# Reshaping a minibinder against a lasso peptide B2 protein

A phenylalanine on one strand of the target met a cluster of side chains from two helices of an 85-residue minibinder. That target was the lasso peptide biosynthesis B2 protein from Sphingomonadales.

Target sequence: MHVSRITILQYILMVPLTEIGIRVWGLKMTWRMLNAIALPASRQLEAAETEVKSHLSGLKRARRIMPIKGKCLARSLVFWWQLERRGLHATLNIGVRKKKMFRAHAWLEYEGLVLNADQQVREKYKSIAEFHQPKDMT

Starting binder: DDEDDIQFFFKNEREYRRALRIARRLKSRLPGLSDEDLMALADVALSLFLAYETNDDGFTVKTDDVDDIDDFVDFVVRALERLRR

Predicted complex (target, then binder):
């Protein structure tokens, strides 16, 4: 399934803007801005996994040409936002690890599928926080 | 190939000083980490906790008992210790 050109364009624009927002206003304000423009929609479940994978492909293609390549958190947040706008409810995970050095990473999971990270990310990192629909909307 | 670190930036001197105080307290608990790593840990923990405080954005931390930043930092340290690496 081919990802739409509009979807690729949205990633090219939104990931750099989100990265700038995190750097200028922080995670909290940037999240609020994204939520203000999110419009959830119902989706047919039989096509959901295919649509999630096509969005992952679109993000990867957009990253090759975008002017400011966001960090994993900015990319994951825009990916999450795009899926939520389409009624696809993924979980954004933030995990930590210590081996020789401290590292933190962000990735999405959809119904048990790790999307924008190595398959072994859940073995390498301990998830300490997650991003999901606001509690008063569940 | 797309794997990189989470990075936050402190928005003001107060946030920087808070992270520095957290990093200094952690040095005895995590002696294997450099000062740079301790600051990175403090940066991540503080930034996530500040985002969590709003609770109106659907952001959840994976522990039950977070009353303040020290509780969340303790949780992060315990999570790292369980990884045993």
């Amino acid at each position: 399934m081919h990802v739409s050109r509009i979807t690729i364009l949205q990633y090219i624009l939104m990931v750099p803007l989100t990265e700038i927002g995190i750097r200028v206003w922080g995670l909290k304000m940037t999240w609020r801005m994204l939520n203000a423009i999110a419009l959830p929609a119902s989706r047919q479940l039989e096509a959901a996994e295919t649509e999630v994978k096509s969005h992952l492909s679109g993000l990867k293609r957009a990253r090759r040409i975008m002017p400011i390549k966001g960090k994993c958190l900015a990319r994951s947040l825009v990916f999450w936002w795009q899926l939520e706008r389409r009624g696809l409810h993924a979980t954004l995970n933030i995990g930590v690890r210590k081996k020789k050095m401290f590292r933190a990473h962000a990735w999405l999971e959809y119904e048990g599928l790790v999307l924008n990270a190595d398959q072994q990310v859940r073995e390498k990192y301990k998830s300490i926080a997650e991003f999901h629909q606001p509690k008063d909307m569940t | 190939d797309d794997e990189d670190d989470i990075q936050f930036f402190f928005k003001n001197e107060r946030e920087y000083r808070r992270a520095l105080r957290i990093a200094r307290r952690l040095k005895s608990r995590l002696p294997g980490l450099s000062d740079e790593d301790l600051m990175a840990l403090a940066d991540v923990a503080l930034s996530l906790f500040l985002a969590y405080e709003t609770n109106d954005d659907g952001f959840t931390v994976k522990t039950d008992d977070v009353d303040d930043i020290d509780d969340f930092v303790d949780f992060v340290v315990r999570a790292l210790e369980r990884l045993r690496r």

Every structure and binding outcome described here was computed, not measured.

Besides surrounding this residue, Phe102, the binder laid its N-terminal loop against target Ala104 and His105 and paired a short strand with target residues 128–132. Each mutant was made from, and compared with, the best design so far, called the working design.

## D5S/K11E/D57N/R85V

Benchmarked against the starting binder, this mutant ranked far lower for predicted binding. Binder Asp5 and Asp57 had formed salt bridges with target Arg103 and Arg32, Lys11 had rested on target Val24 and Trp25, and Arg85 had grazed target Lys98. All four swaps altered charge, but no reliable complex emerged to show which mattered.

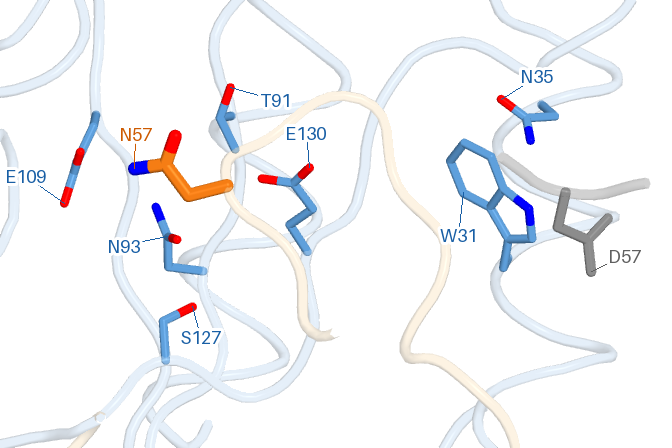
D57N laid onto the earlier pose, with target Trp31 and Asn35; the old side chain is gray, the new one orange and target residues blue. Each close-up shows one of several predicted models, with close polar atoms joined by dashes; some don't hold up in repeat predictions, and the text doesn't count them.

## A51F

A51F improved predicted target engagement and was carried forward. On the binder's second helix, alanine had reached only target Leu27, whereas phenylalanine also met Lys28, Trp31 and Phe131. The ring probably covered a largely nonpolar patch that a methyl group had left open.

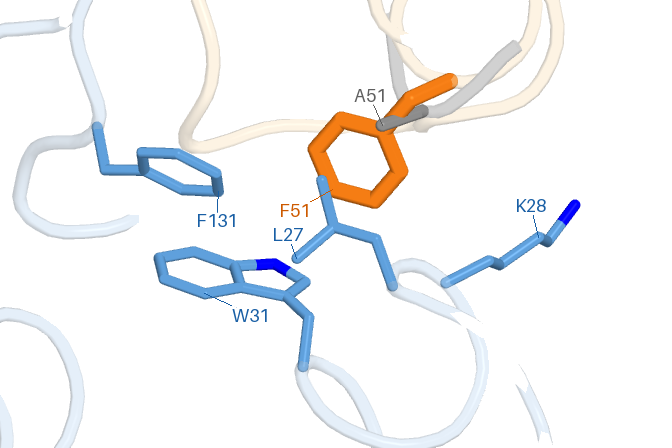
A51F beside target Leu27, Lys28, Trp31 and Phe131.

## V44I

With V44I, modelled binding deteriorated sharply relative to the working design. Binder Val44 had touched target Phe102 and Ala104, but isoleucine kept only Ala104. Losing a contact after adding one carbon suggested a tight space that could not accommodate the extra bulk.

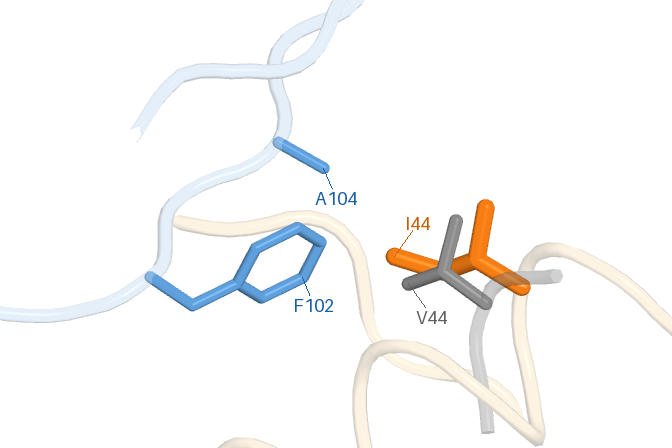
V44I beside target Phe102 and Ala104.

## I6V/L30F/D37E

Binding-wise, this mutant was predicted to be severely impaired. Shortening binder Ile6 preserved its backbone hydrogen bond to target Ala104 but cost its contact with target Ile94. The new Phe30 reached target Lys98, and Glu37 traded packing against target Phe102 for a hydrogen bond to its backbone. Lost packing was a plausible cause, though no swap was isolated.

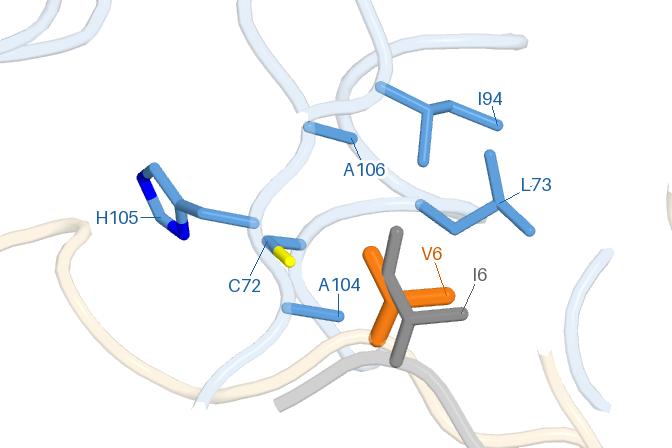
I6V among target Leu73, Ile94, Ala104, His105 and Ala106.

## L41Y

Against the working design, L41Y ranked far lower for predicted binding. Binder Leu41 had lain against target Phe102, and the mutant could not be placed with confidence. A larger, more polar ring may have fitted less comfortably beside that phenylalanine.

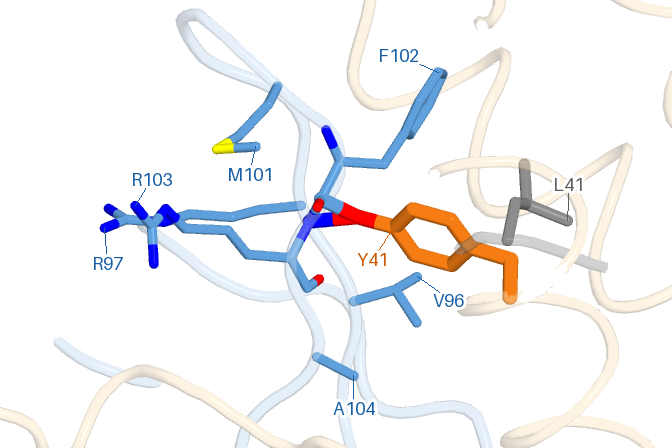
L41Y near target Val96, Met101 and Phe102.

## D5N/L33Y/V61L

These swaps raised computed target engagement, and all three joined A51F in the working design. Binder Asn5 gave up the salt bridge to target Arg103 but still leaned on it and hydrogen-bonded to the target's Ala104 backbone. Binder Tyr33 kept target Lys98 and lost Met101, while binder position 61 remained peripheral. Small gains appeared elsewhere, including binder Phe72 against target Ile128, but the swapped residues' own contacts did not explain the improvement.

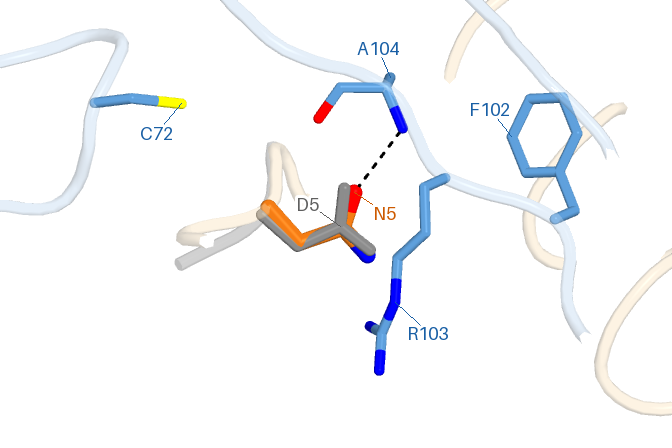
D5N beside target Arg103 and Ala104.

## L48E

With L48E, predicted binding deteriorated greatly. Binder Leu48 had nestled against target Ile94 and Ile128, and glutamate left no dependable pose. Burying a carboxylate among hydrocarbon side chains strips away its water without supplying a partner, which was the likely penalty.

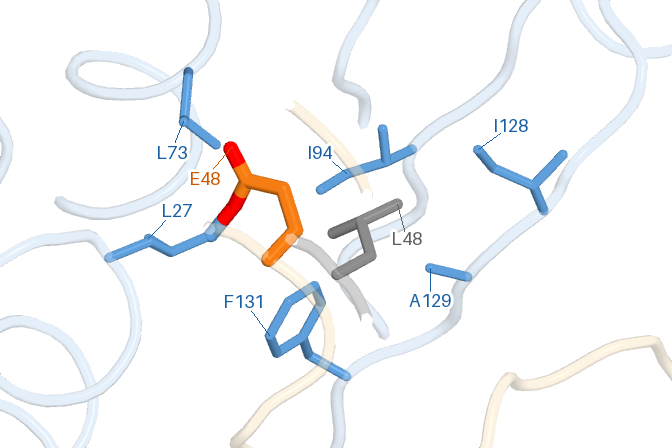
L48E among target Ile94, Ile128 and Phe131.

## Q7R

In predicted binding, the Q7R mutant was essentially unchanged, and it was not kept. Binder Gln7 had only brushed target Lys71, and arginine found no lasting partner, so there was apparently little to lose.

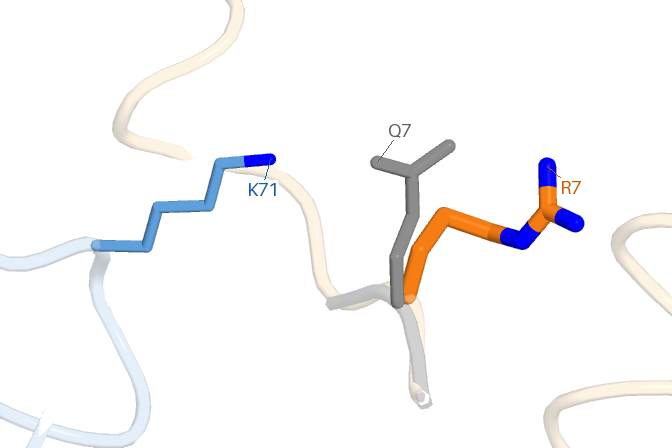
Q7R near target Lys71.

## N5D/V44I/L48M/F75R

This mutant ranked far below the working design for computed binding, and no trustworthy complex was obtained. N5D restored the original residue beside target Arg103, while V44I repeated a swap that had fared badly alone. L48M and F75R changed two binder contacts with target Ile128, the latter introducing a charge. Their separate effects could not be untangled.

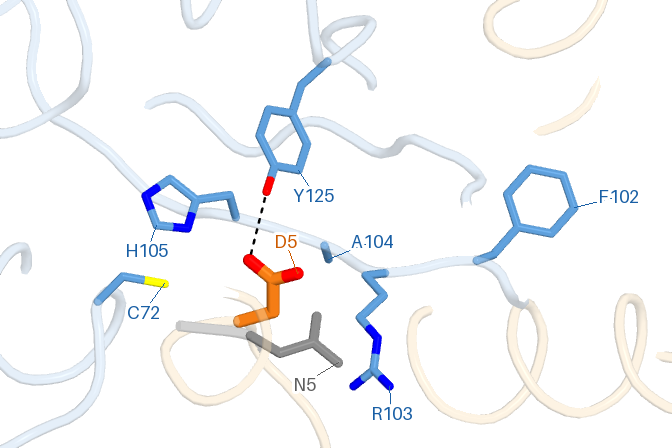
N5D near target Arg103, Ala104 and His105.

## E3V/I6Y/K62R

These swaps greatly reduced modelled target engagement. Binder Tyr6 lost everything isoleucine had held: target Leu73, Ile94 and residues 104–106, including the backbone hydrogen bond. Binder Val3 made only glancing contact, and Arg62 preserved the salt bridge to target Glu130. An oversized ring at position 6 was therefore the likeliest cause.

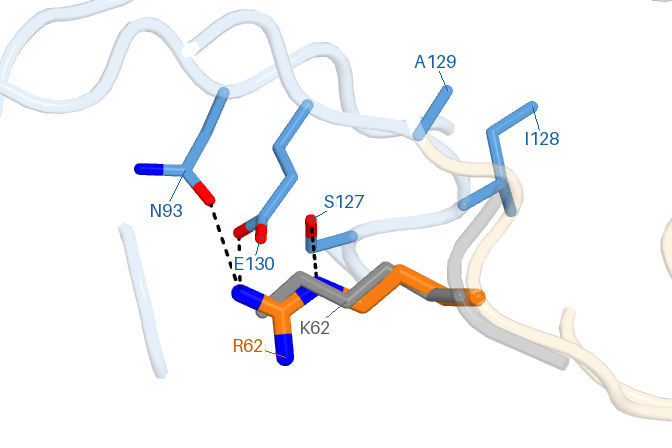
K62R beside target Ser127, Ile128, Ala129 and Glu130.

## E3P/D37T/L83I

Relative to the working design, predicted binding deteriorated steeply. Binder position 3 stayed disengaged, Thr37 lost aspartate's hold on target Met101 and Phe102, and Ile83 lost leucine's contacts with target Arg97 and residues 124–126. Threonine and isoleucine both branch close to the backbone, which may have suited these helical sites poorly.

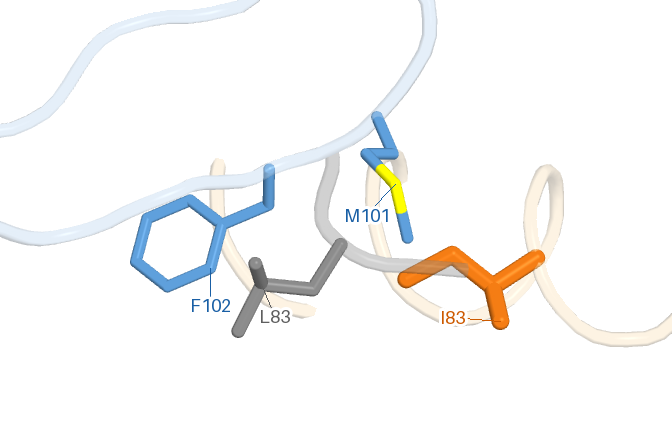
L83I, with the old binder laid onto the new pose and target Met101 and Phe102 drawn.

## E3P/F51M/D56V/E81K

Binding-wise, this mutant was predicted to be improved, and it became the working design. This time the backbone of binder Pro3 hydrogen-bonded to target Cys72 and Arg75. Binder Met51 kept target Leu27, Lys28 and Phe131 but released Trp31. Binder Val56, replacing an unengaged aspartate, covered target Lys28 and Trp31, while binder Lys81 stayed off the interface. The new backbone bonds and nonpolar cover could both have helped.

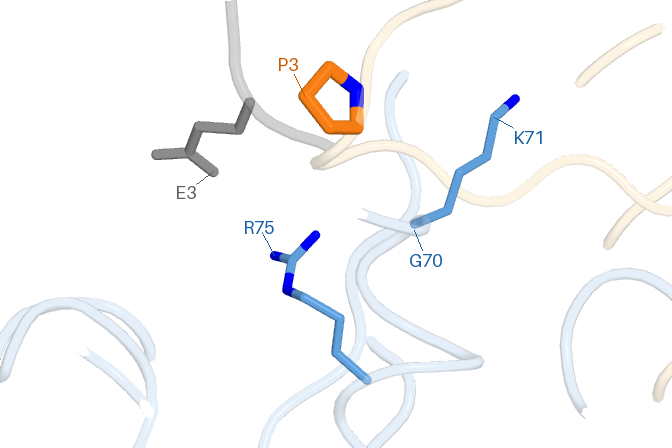
E3P, with the old binder laid onto the new pose, near target Gly70, Lys71 and Arg75.

## D4W/L61Y/K62S

Compared with the new working design, this mutant ranked far lower for predicted binding. Binder Trp4 reached target Asp118, Val121 and Tyr125 but forfeited the salt bridge to Arg75, and its binder neighbours Pro3 and Asn5 lost their hydrogen bonds. Binder Ser62 dropped the salt bridge to target Glu130, and binder Tyr61 stayed marginal. The added packing apparently could not repay those polar losses.

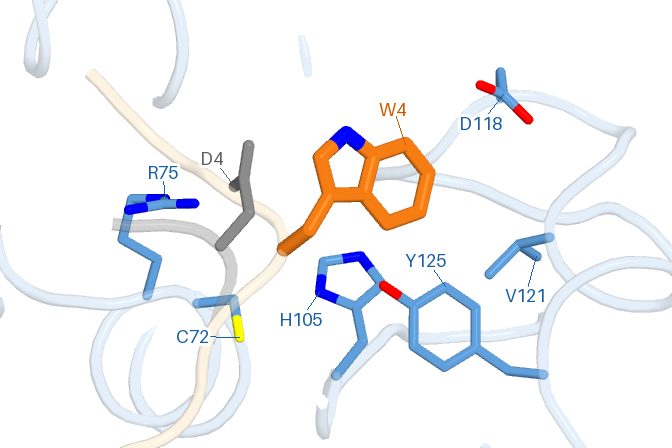
D4W among target Arg75, His105, Asp118, Val121 and Tyr125.

## K11R/Y33M/L48M/F75Q

These swaps reduced computed target engagement. Binder Arg11 remained at the fringe, and Met33 added target Phe102. Binder Met48 kept target Ile94 but exchanged Ile128 for Ala129, and binder Gln75 also let go of target Ile128. Uncovering that hydrophobic residue may have outweighed the gain.

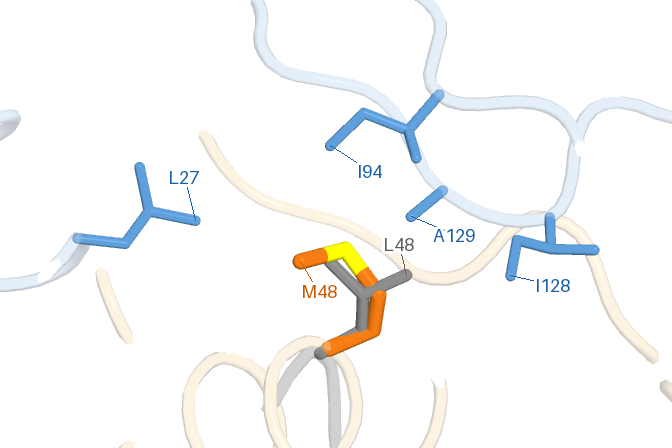
L48M among target Leu27, Ile94, Ile128 and Ala129.

## I6V/F9L/L80A

With these three smaller side chains, modelled binding deteriorated. Binder Val6 again missed target Ile94, and now Ala106 too, while binder Leu9 lost target Arg23. Binder Ala80 retained leucine's partners and added a backbone hydrogen bond with target Lys98. The pattern pointed tentatively to a looser N-terminal loop.

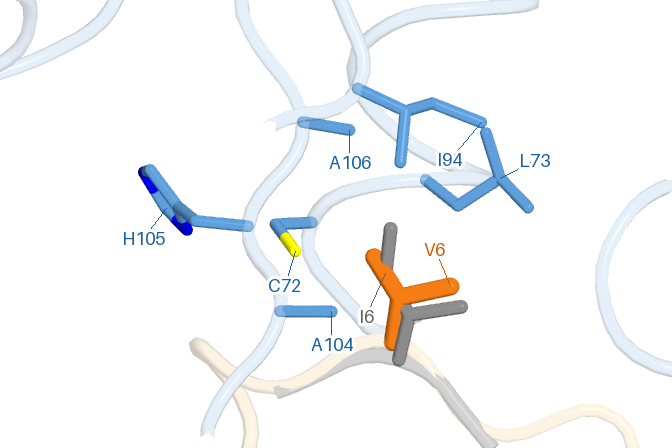
I6V beside target Leu73, Ile94, Ala104 and Ala106.

## Q7E/L41Y/V56I

In predicted binding, this mutant was impaired. Binder Glu7 turned a hydrogen bond with target Lys71 into a salt bridge, binder Ile56 added target Arg32, and binder Tyr41 stayed against target Phe102. These contacts did not explain the decline, although L41Y's earlier result made it a suspect.

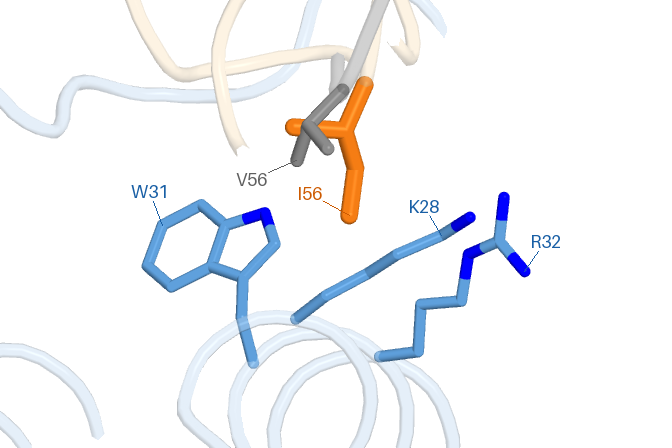
V56I beside target Lys28, Trp31 and Arg32.

## P3Y/V44K/F59L/L83F

Benchmarked against the working design, this mutant ranked far lower for predicted binding and had no convincing placement. V44K put a charge where valine had met target Phe102 and Ala104, a plausible cause. However, the other swaps also altered the binder residues facing target Cys72 and Arg75 (P3Y), Ala129 and Phe131 (F59L), and Arg97 and Lys126 (L83F).

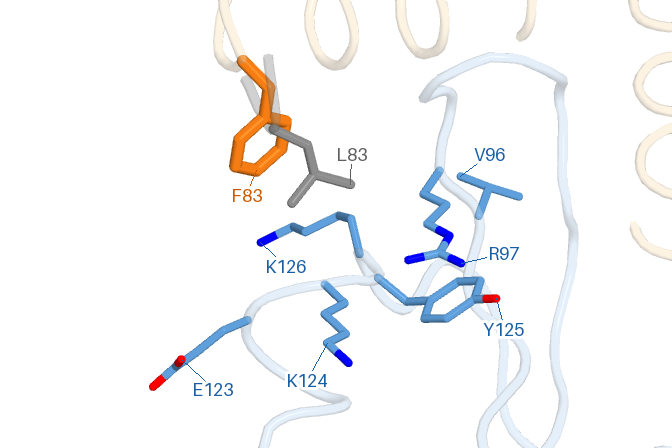
L83F laid onto the earlier pose, near target Arg97, Lys124, Tyr125 and Lys126.

## The final design

The best design came from the E3P/F51M/D56V/E81K mutant and differed from the start by E3P/D5N/L33Y/A51M/D56V/V61L/E81K. It ranked far above the starting binder for predicted binding, with a confidently modelled interface.

Final sequence: DDPDNIQFFFKNEREYRRALRIARRLKSRLPGYSDEDLMALADVALSLFLMYETNVDGFTLKTDDVDDIDDFVDFVVRALKRLRR

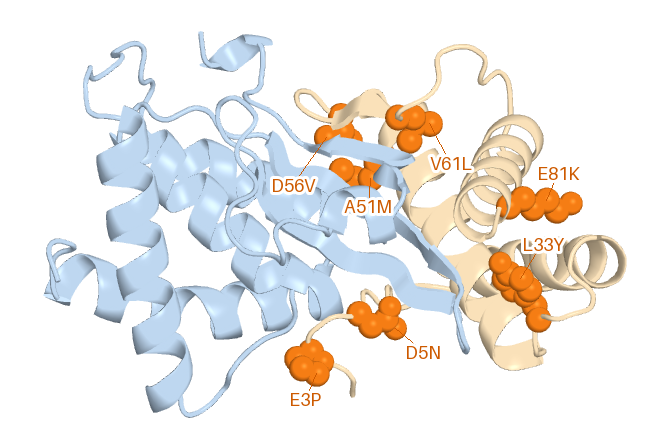
The final complex, with the target pale blue, the binder pale orange and side chains that differ from the start as orange spheres.

## What this target wanted

The predictions favored a closely fitted hydrophobic core: binder Ile6 against target Leu73 and Ile94, binder Leu41 and Val44 against target Phe102, and binder Leu48 and Phe75 against target Ile128. Extra nonpolar surface was welcome around target Leu27, Trp31 and Phe131, supplied by binder Phe51 or, within a combined change, by Met51 and Val56.

Around that core, the favored designs kept backbone pairing with target Ala104, Ile128, Glu130 and His132. They also retained binder Asp37 and Leu83, and the best had salt bridges from binder Asp4 and Lys62 to target Arg75 and Glu130.

Single swaps argued against isoleucine at binder position 44, tyrosine at 41 and a negative charge at 48. Combined swaps suggested, less firmly, that the predictions also disfavored resizing binder Ile6, making position 75 polar, or giving up those salt bridges.